Mutating a nanobody against mouse Tldc2

The target is TLD domain-containing protein 2 (Tldc2) from Mus musculus, and the binder is a nanobody (VHH).

Target sequence: MEDTLSGEEGEEEEEEEPAPAPAPQDPVEPQLTEASQVLGASEIKQLSLHLPPRVTGHPWSLVFCTSRDGFSLRRLYRQMEGHSGPVLLLLRDQDGQMFGAFSSSAIRLSKGFYGTGETFLFSFSPQLKVFKWTGHNSFFVKGDLDSLMMGSGSGQFGLWLDGDLYHGGSYPCATFNNEVLARREQFCIKELEAWVLS

Starting nanobody: EVQLLESGGGEVQPGGSLRLSCAASGFTFDDYAISWYRQAPGKQREWVSTIYSGGSTNYAESVKGRFTISRDNAKNTLYLQMSSLRAEDTAVYYCATDTWSGGEYVDYWGQGTLVTVKP

Modelled complex:
């Protein structure tokens, strides 16, 4: 399981980085402030290797989960108040599939799309696939009162969640050129977690 | 004024059953999802179950198959039928709803009803 190359180097790329990082951060294992109900240790380690360098070394703090806070997108938005991001959304559906998104900024109500090209979608089936920005549009995140959308284009969305956080959908979209994230295009959410990585 | 009033809690033996009720007033009950939560001593509050305005239901894994949520829109009442109760189900049970009014999201909670599962 060990990442043989992530002892890095990495100079980072900077999507929004204004200045050089003072020292490389160790990309080994993220620290979570509590256990995830969606991903186990192996999945967390795999996903962490794809996160932007600016979050390396920051703990993951759980700010919302459906098992504690209930199935409400409006409560998710409320719990996000005061946070600037970046955010991991981790989902498990009723079929047991694990997938989600990394958002460059906090999940919030918005009048249009926002975010940056650091945003990506991912799925485990059971191997991790990461769907990064294609550069074809900038439709990263849009938070409506009764829905959350990530990725769009040509009438299709990459990840969509309803206001009750019960139903969702996923289609290939131009923003990420993603596969369907769940087993099928429509899914029922079993658990959703939102983690802030700052 | 929105009010949620829980009832039906009590003591029960393991394997027993209870039915909780939540009487709702002060809002259009039929239009909103309504949920049960519980809090055991010294633990964080956790979600138990939700029934949505359209009648769909969802359950925490720990209660699935043992608890049944339902609503009677004519009586503005939410129910939780609990069966096969276990010691870990001991908690104060709350009903809660989220309403949207005047461009603002507002949480409402009942005061809770205690369920004790004793050996």
């Amino acid at each position: 399981m060990e990442d043989t190359l992530s002892g890095e180097e990495g100079e980072e790329e900077e999507e929004e980085e204004p200045a050089p990082a003072p020292a490389p951060q160790d990309p080994v294992e993220p620290q979570l402030t509590e256990a995830s109900q969606v991903l186990g240790a192996s999945e967390i380690k795999q996903l962490s290797l794809h996160l932007p360098p600016r979050v390396t070394g920051h703990p993951w703090s759980l700010v919302f989960c459906t098992s504690r806070d209930g199935f409400s997108l409006r409560r998710l938005y409320r719990q996000m108040e005061g946070h600037s991001g970046p955010v991991l959304l981790l989902l498990r559906d009723q079929d047991g599939q694990m997938f989600g998104a990394f958002s460059s900024s906090a999940i919030r109500l918005s009048k249009g799309f926002y975010g940056t090209g650091e945003t990506f979608l991912f799925s485990f089936s059971p191997q991790l696939k990461v769907f990064k920005w294609t550069g074809h549009n900038s439709f990263f995140v849009k938070g409506d009162l009764d829905s959350l959308m990530m990725g769009s284009g040509s009438g299709q969305f990459g990840l969509w969640l309803d206001g009750d956080l019960y139903h969702g959908g996923s289609y290939p979209c131009a923003t990420f050129n993603n596969e369907v994230l769940a087993r099928r295009e429509q899914f029922c959410i079993k658990e959703l977690e939102a983690w802030v990585l700052s | 004024e929105v009010q949620l009033l829980e009832s039906g809690g009590g003591e029960v033996q393991p394997g027993g059953s209870l039915r909780l009720s939540c009487a709702a007033s002060g809002f259009t009950f039929d239009d909103y999802a309504i949920s049960w939560y519980r809090q055991a001593p010294g633990k964080q509050r956790e979600w138990v179950s939700t029934i949505y305005s359209g009648g769909s239901t969802n359950y925490a894994e720990s209660v699935k198959g043992r608890f049944t949520i339902s609503r009677d829109n004519a009586k503005n009442t939410l129910y939780l039928q609990m069966s096969s109760l276990r010691a870990e189900d001991t908690a104060v049970y709350y009903c809660a709803t989220d309403t949207w009014s005047g461009g603002e999201y507002v949480d409402y909670w009942g005061q809770g009803t205690l369920v004790t599962v004793k050996p």

Numbering runs sequentially along each chain, not by an antibody scheme. The site on the target includes the helical residues T66 to D69, R74, R75, Y77 and R78, and the loop residues G70 to S72, E81, L109, L145, G163, D164 and Y166.

All structures and binding effects here are predicted by computation, not measured in a laboratory. Each mutant is compared with the parent sequence, meaning the best design so far. At first this is the starting nanobody, which cannot be placed on the target with confidence.

Problem: S56R replaces a small polar residue in the binder's CDR2 with a long, positive one. How does the mutant rank?

Solution: It ranks as poorly as the parent sequence. Neither has a reliable binding pose, so no contact can be assigned to the serine or the arginine. The mutation is dropped.

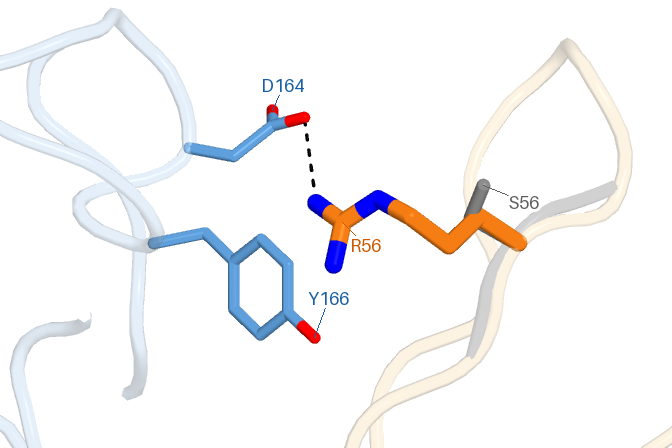
S56R near target D164 and Y166, with the old binder laid onto the new pose, the old side chain in gray, the new one in orange and target residues in blue. The close-ups each come from a single predicted structure, whose polar contacts are dashed; the text goes by what most predictions agree on, which may be fewer bonds.

Problem: What follows from S35H+Y105W, which puts histidine in CDR1 and a larger aromatic ring in CDR3?

Solution: The ranking stays just as low. The pose is uncertain with or without these larger side chains, and the parent sequence stands.

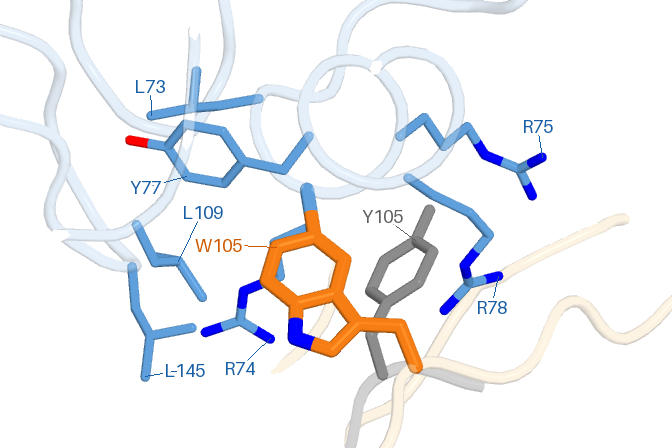
Y105W, with target residues including R74, Y77, R78, L109 and L145.

Problem: E104T+Y105W pairs that tryptophan with the removal of a neighboring negative charge in CDR3. How does it compare?

Solution: This mutant ranks no better and is set aside. There is still no dependable interface from which to read contacts.

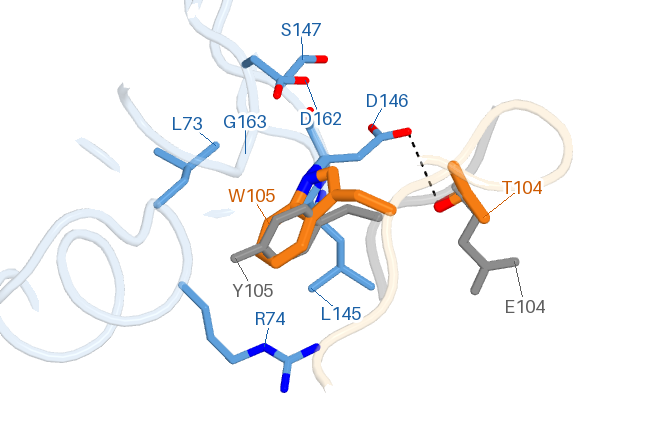
E104T+Y105W, with the old binder laid onto the new pose, near target L73, R74, L145 and D146.

Problem: What does Y105T do, trading the CDR3 ring for a short polar side chain?

Solution: It leaves the design ranked equally poorly and is not kept. Tyrosine, tryptophan and threonine here all leave the pose unresolved, which suggests that the starting design lacks something elsewhere.

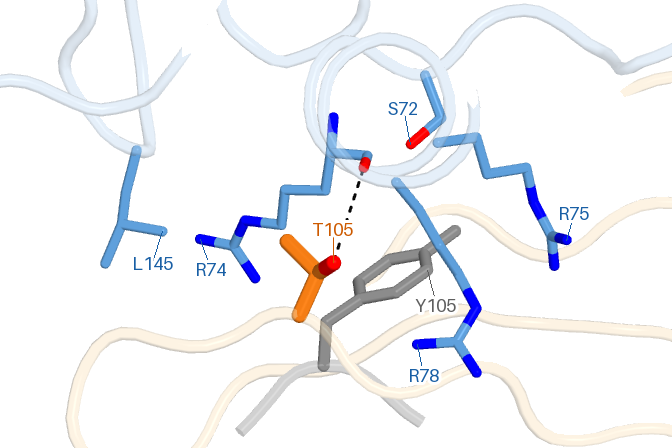
Y105T, with target S72, R74, R75, R78 and L145.

Problem: A33E+T99E introduces glutamates into CDR1 and CDR3. Where does this mutant stand?

Solution: It ranks far better and becomes the parent sequence. A credible pose now appears, in which binder E33 hydrogen bonds to target S72 and binder E99 grazes target R74. Alanine's side chain cannot make that hydrogen bond, and the added negative charge plausibly suits a helix bearing target R74, R75 and R78. Because the mutations arrive together, neither can take the credit alone.

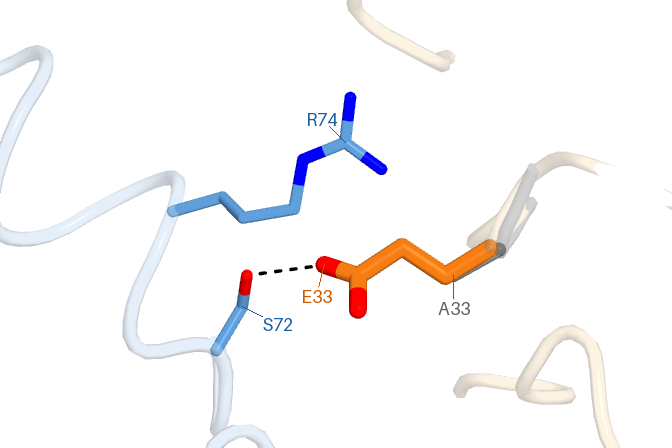
A33E, with the old binder laid onto the new pose, beside target S72 and R74.

Problem: In CDR3, E104K+Y105W reverses a charge and enlarges the adjacent ring. What is the result?

Solution: The mutant ranks better, and both mutations are carried forward. Binder Y105 lies against target R74, Y77 and R78. W105 keeps those contacts, extends to target E81, L109 and L145, and makes a backbone hydrogen bond to E81. Binder K104 only brushes E81, whereas E104 has no lasting contact.

Elsewhere, binder Q44, W47 and D98 gain packing against target R68, D69 and R75 respectively, while D98 loses its salt bridge to target R74. The larger ring probably covers a partly hydrophobic patch more fully, though the charge reversal may also help. Y105W brings no gain in the earlier mutants, so any benefit seems to depend on the rest of the sequence.

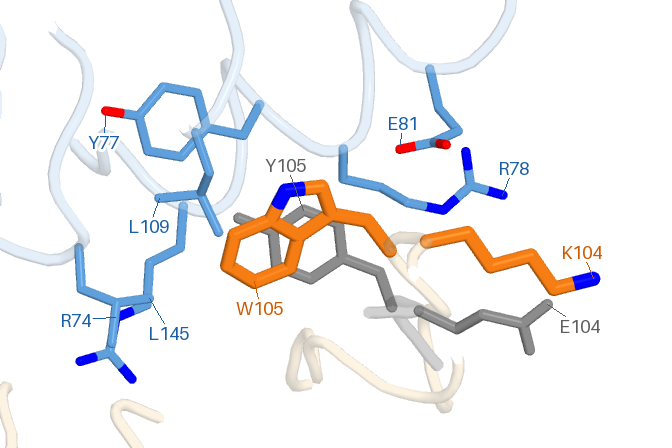
E104K+Y105W, with target R74, Y77, R78, E81, L109 and L145.

Problem: D98E+W100M+V106Y lengthens an acid, replaces a ring with a flexible chain and adds a ring further along CDR3. How does it fare?

Solution: It ranks worse, so the parent sequence stays. Binder D98 rests against target R75 and R78 and forms a salt bridge with R75. E98 keeps the bridge, but its packing moves to target R74. Binder M100 meets target L109 as W100 does, and binder Y106 loses valine's faint contact with target R78. The longer acid may fit less well among the arginines, but any of these mutations could be responsible.

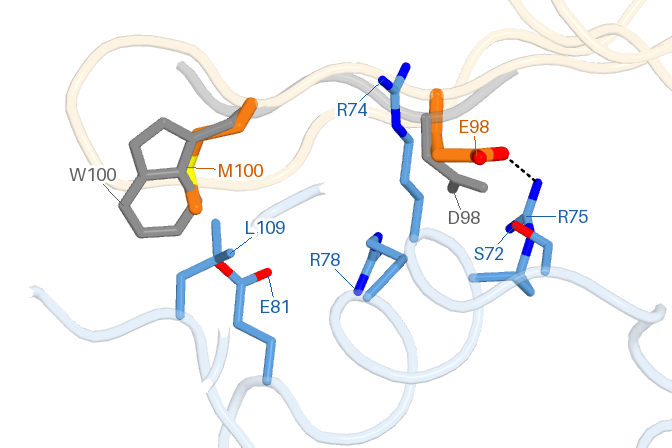
D98E+W100M, with target S72, R74, R75, R78, E81 and L109.

Problem: D31Q+W105H neutralizes a CDR1 acid and puts a smaller, more polar ring in CDR3. How does the ranking respond?

Solution: The mutant ranks far worse and is discarded. Binder H105 packs against and hydrogen bonds to target R78 but gives up the rest of tryptophan's contacts. Binder Q31 loses aspartate's slight contact with target R74.

Binder W100 picks up target R74, Y77 and L145, while binder Y37 and W47 lose their packing against target D69, as does binder D98 against target R75. The smaller ring is the likelier cause, given how much surface it surrenders, although D31Q also removes a negative charge near an arginine.

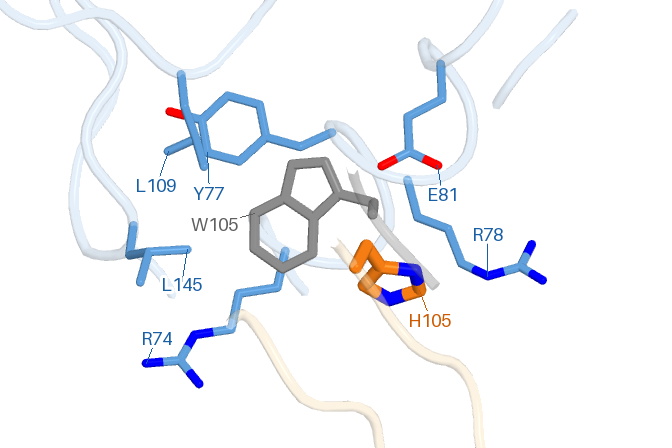
W105H, with target R74, Y77, R78, E81, L109 and L145.

Problem: D30S+W100Y+G103D+V106T removes an acid from CDR1 and gives CDR3 a smaller ring, a new acid and a polar counterpart of valine. What happens?

Solution: Ranking slightly better, this mutant becomes the parent sequence. Binder position 30 stays clear of the target, Y100 takes over tryptophan's contact with target L109, and T106 skims target R78 as valine does. Binder D103 just reaches target E81, which the glycine does not. These contacts do not explain the small gain.

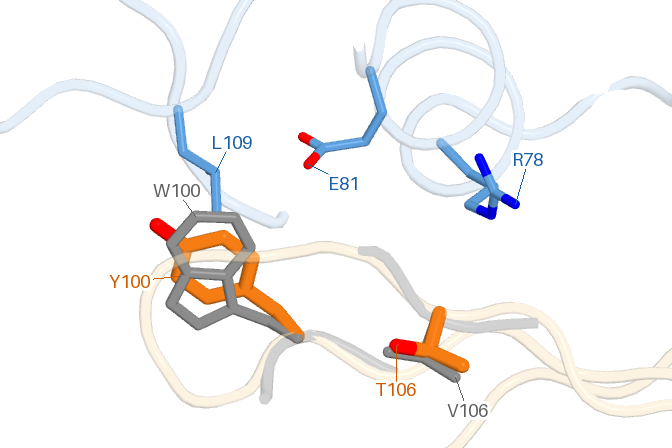
W100Y+V106T, with target R78, E81 and L109.

Problem: How does T97V+K104T rank, with a hydroxyl and a positive charge removed from CDR3?

Solution: It ranks about the same and is not adopted. Neither residue at binder position 97 engages the target, and T104 grazes target E81 much as lysine does. Binder Y37 gains a hydrogen bond to target R75 and binder W109 settles against that arginine, while binder D98 loses its packing against target R78. These shifts may offset one another.

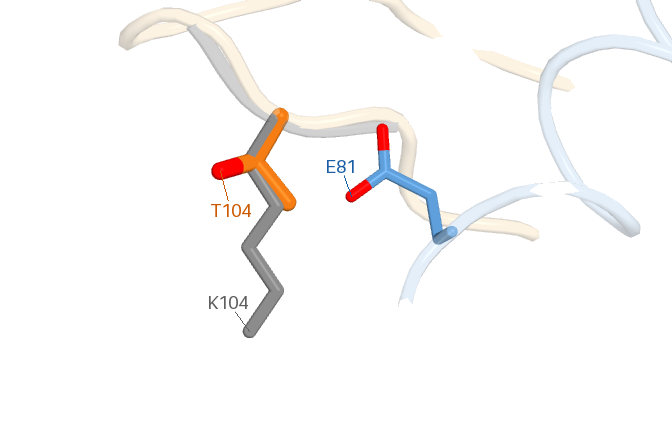
K104T beside target E81.

Problem: Y52W+W105N+D107T enlarges a CDR2 ring and replaces a ring and an acid in CDR3 with small neutral residues. What is the outcome?

Solution: It ranks far worse, and the parent sequence is retained. The mutant can no longer be placed reliably on the target. In the parent sequence, binder Y52 hydrogen bonds to the backbone of target F71 and leans on target D164. Binder W105 covers the patch around target Y77, and binder D107 forms salt bridges with target R75 and R78. Disturbing these together probably removes too much support, though the share of each is unknown.

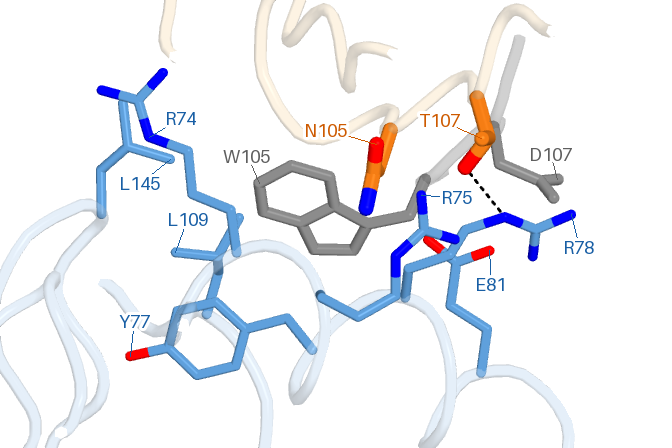
W105N+D107T, with target R74, R75, Y77, R78, E81, L109 and L145.

Problem: S35Q+K104T lengthens a polar side chain in CDR1 and removes the CDR3 lysine. How does it compare?

Solution: The ranking is essentially unchanged, so the parent sequence stays. Unlike serine, binder Q35 reaches target S72 and R75, but only marginally. Binder T104 keeps the light contact with target E81, and binder Y37 gains a hydrogen bond to target R75. These additions appear to matter little.

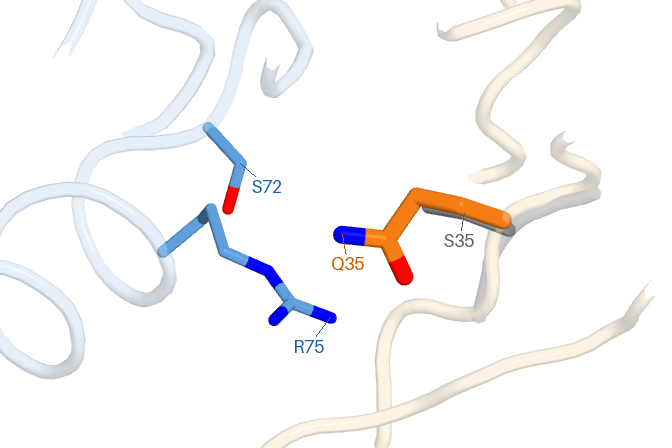
S35Q, with target S72 and R75.

Problem: What comes of S35H+S53K+K104T, which places histidine in CDR1, lysine in CDR2 and threonine in CDR3?

Solution: The mutant ranks about level with the parent sequence and is not kept. Binder H35 gains packing against target R75, position 53 remains off the interface, and position 104 still skims target E81. Binder Y37 again hydrogen bonds to target R75, while binder D98 loses its packing against target R78. A new contact need not bring a net gain in predicted binding.

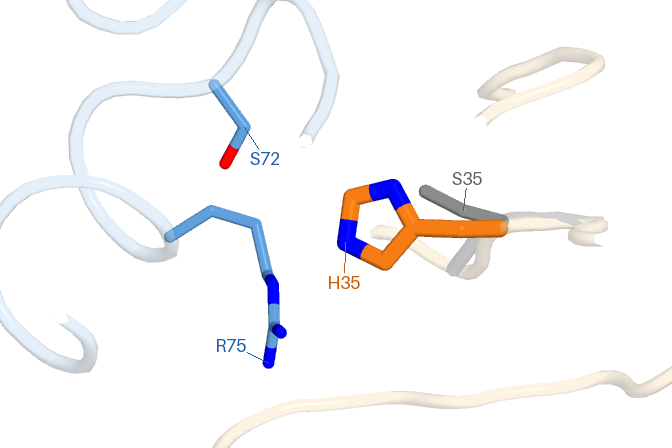
S35H, with target S72 and R75.

Problem: K104T+T106E makes CDR3 more negative. Where does it rank?

Solution: It ranks about the same, leaving the parent sequence in place. Before and after, binder positions 104 and 106 only brush target E81 and R78 respectively. E106 forms no salt bridge, which suggests that extra negative charge does little at this edge of the interface.

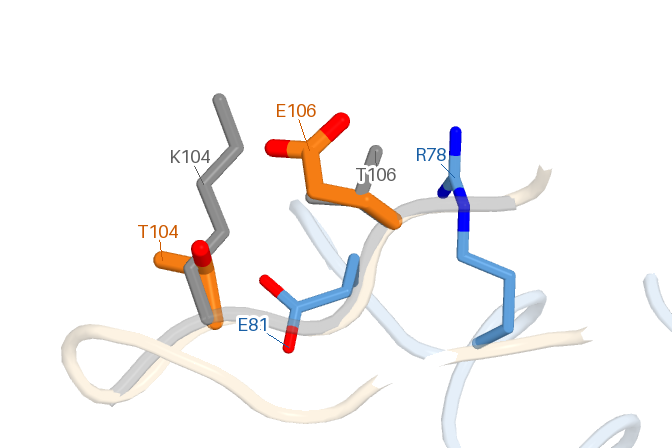
K104T+T106E, with target R78 and E81.

The best design overall is D30S+A33E+T99E+W100Y+G103D+E104K+Y105W+V106T. It ranks far better than the starting nanobody, and its interface is predicted with confidence.

Final nanobody: EVQLLESGGGEVQPGGSLRLSCAASGFTFSDYEISWYRQAPGKQREWVSTIYSGGSTNYAESVKGRFTISRDNAKNTLYLQMSSLRAEDTAVYYCATDEYSGDKWTDYWGQGTLVTVKP

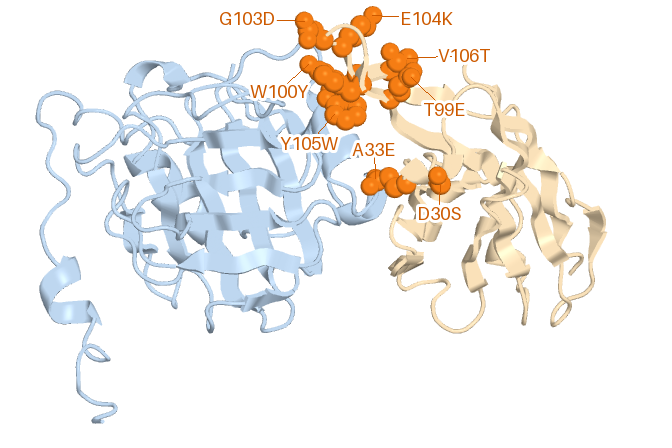
The whole final complex, with the target in pale blue, the binder in pale orange and the side chains that differ from the start as orange spheres.

Against this target, the predictions favor well-placed acids facing the arginine-rich helix. Binder D98 forms a salt bridge with target R75, and binder D107 with target R75 and R78. Binder E33 hydrogen bonds to target S72 and lies against R74, and its arrival together with E99 marks the largest improvement.

They also favor a large aromatic side chain at binder position 105, where tryptophan spans target R74, Y77, R78, E81, L109 and L145. Tyrosine or tryptophan at binder position 100 suits target L109. Other aromatic residues hold the rest of the site. Binder Y37 hydrogen bonds to the backbone of target D69, and binder Y52 to that of target F71. Binder W47 lies along target D69 to F71 and shares a backbone hydrogen bond with target R68.

Binder positions 35, 53, 97 and 104 tolerate the substitutions tried in the final design, as does 106 with glutamate, but none brings a predicted gain. The predictions argue most strongly against a small polar residue at 105. They also counsel caution about lengthening D98, neutralizing D107 or enlarging Y52, although each of these warnings comes from a mutant carrying other mutations too.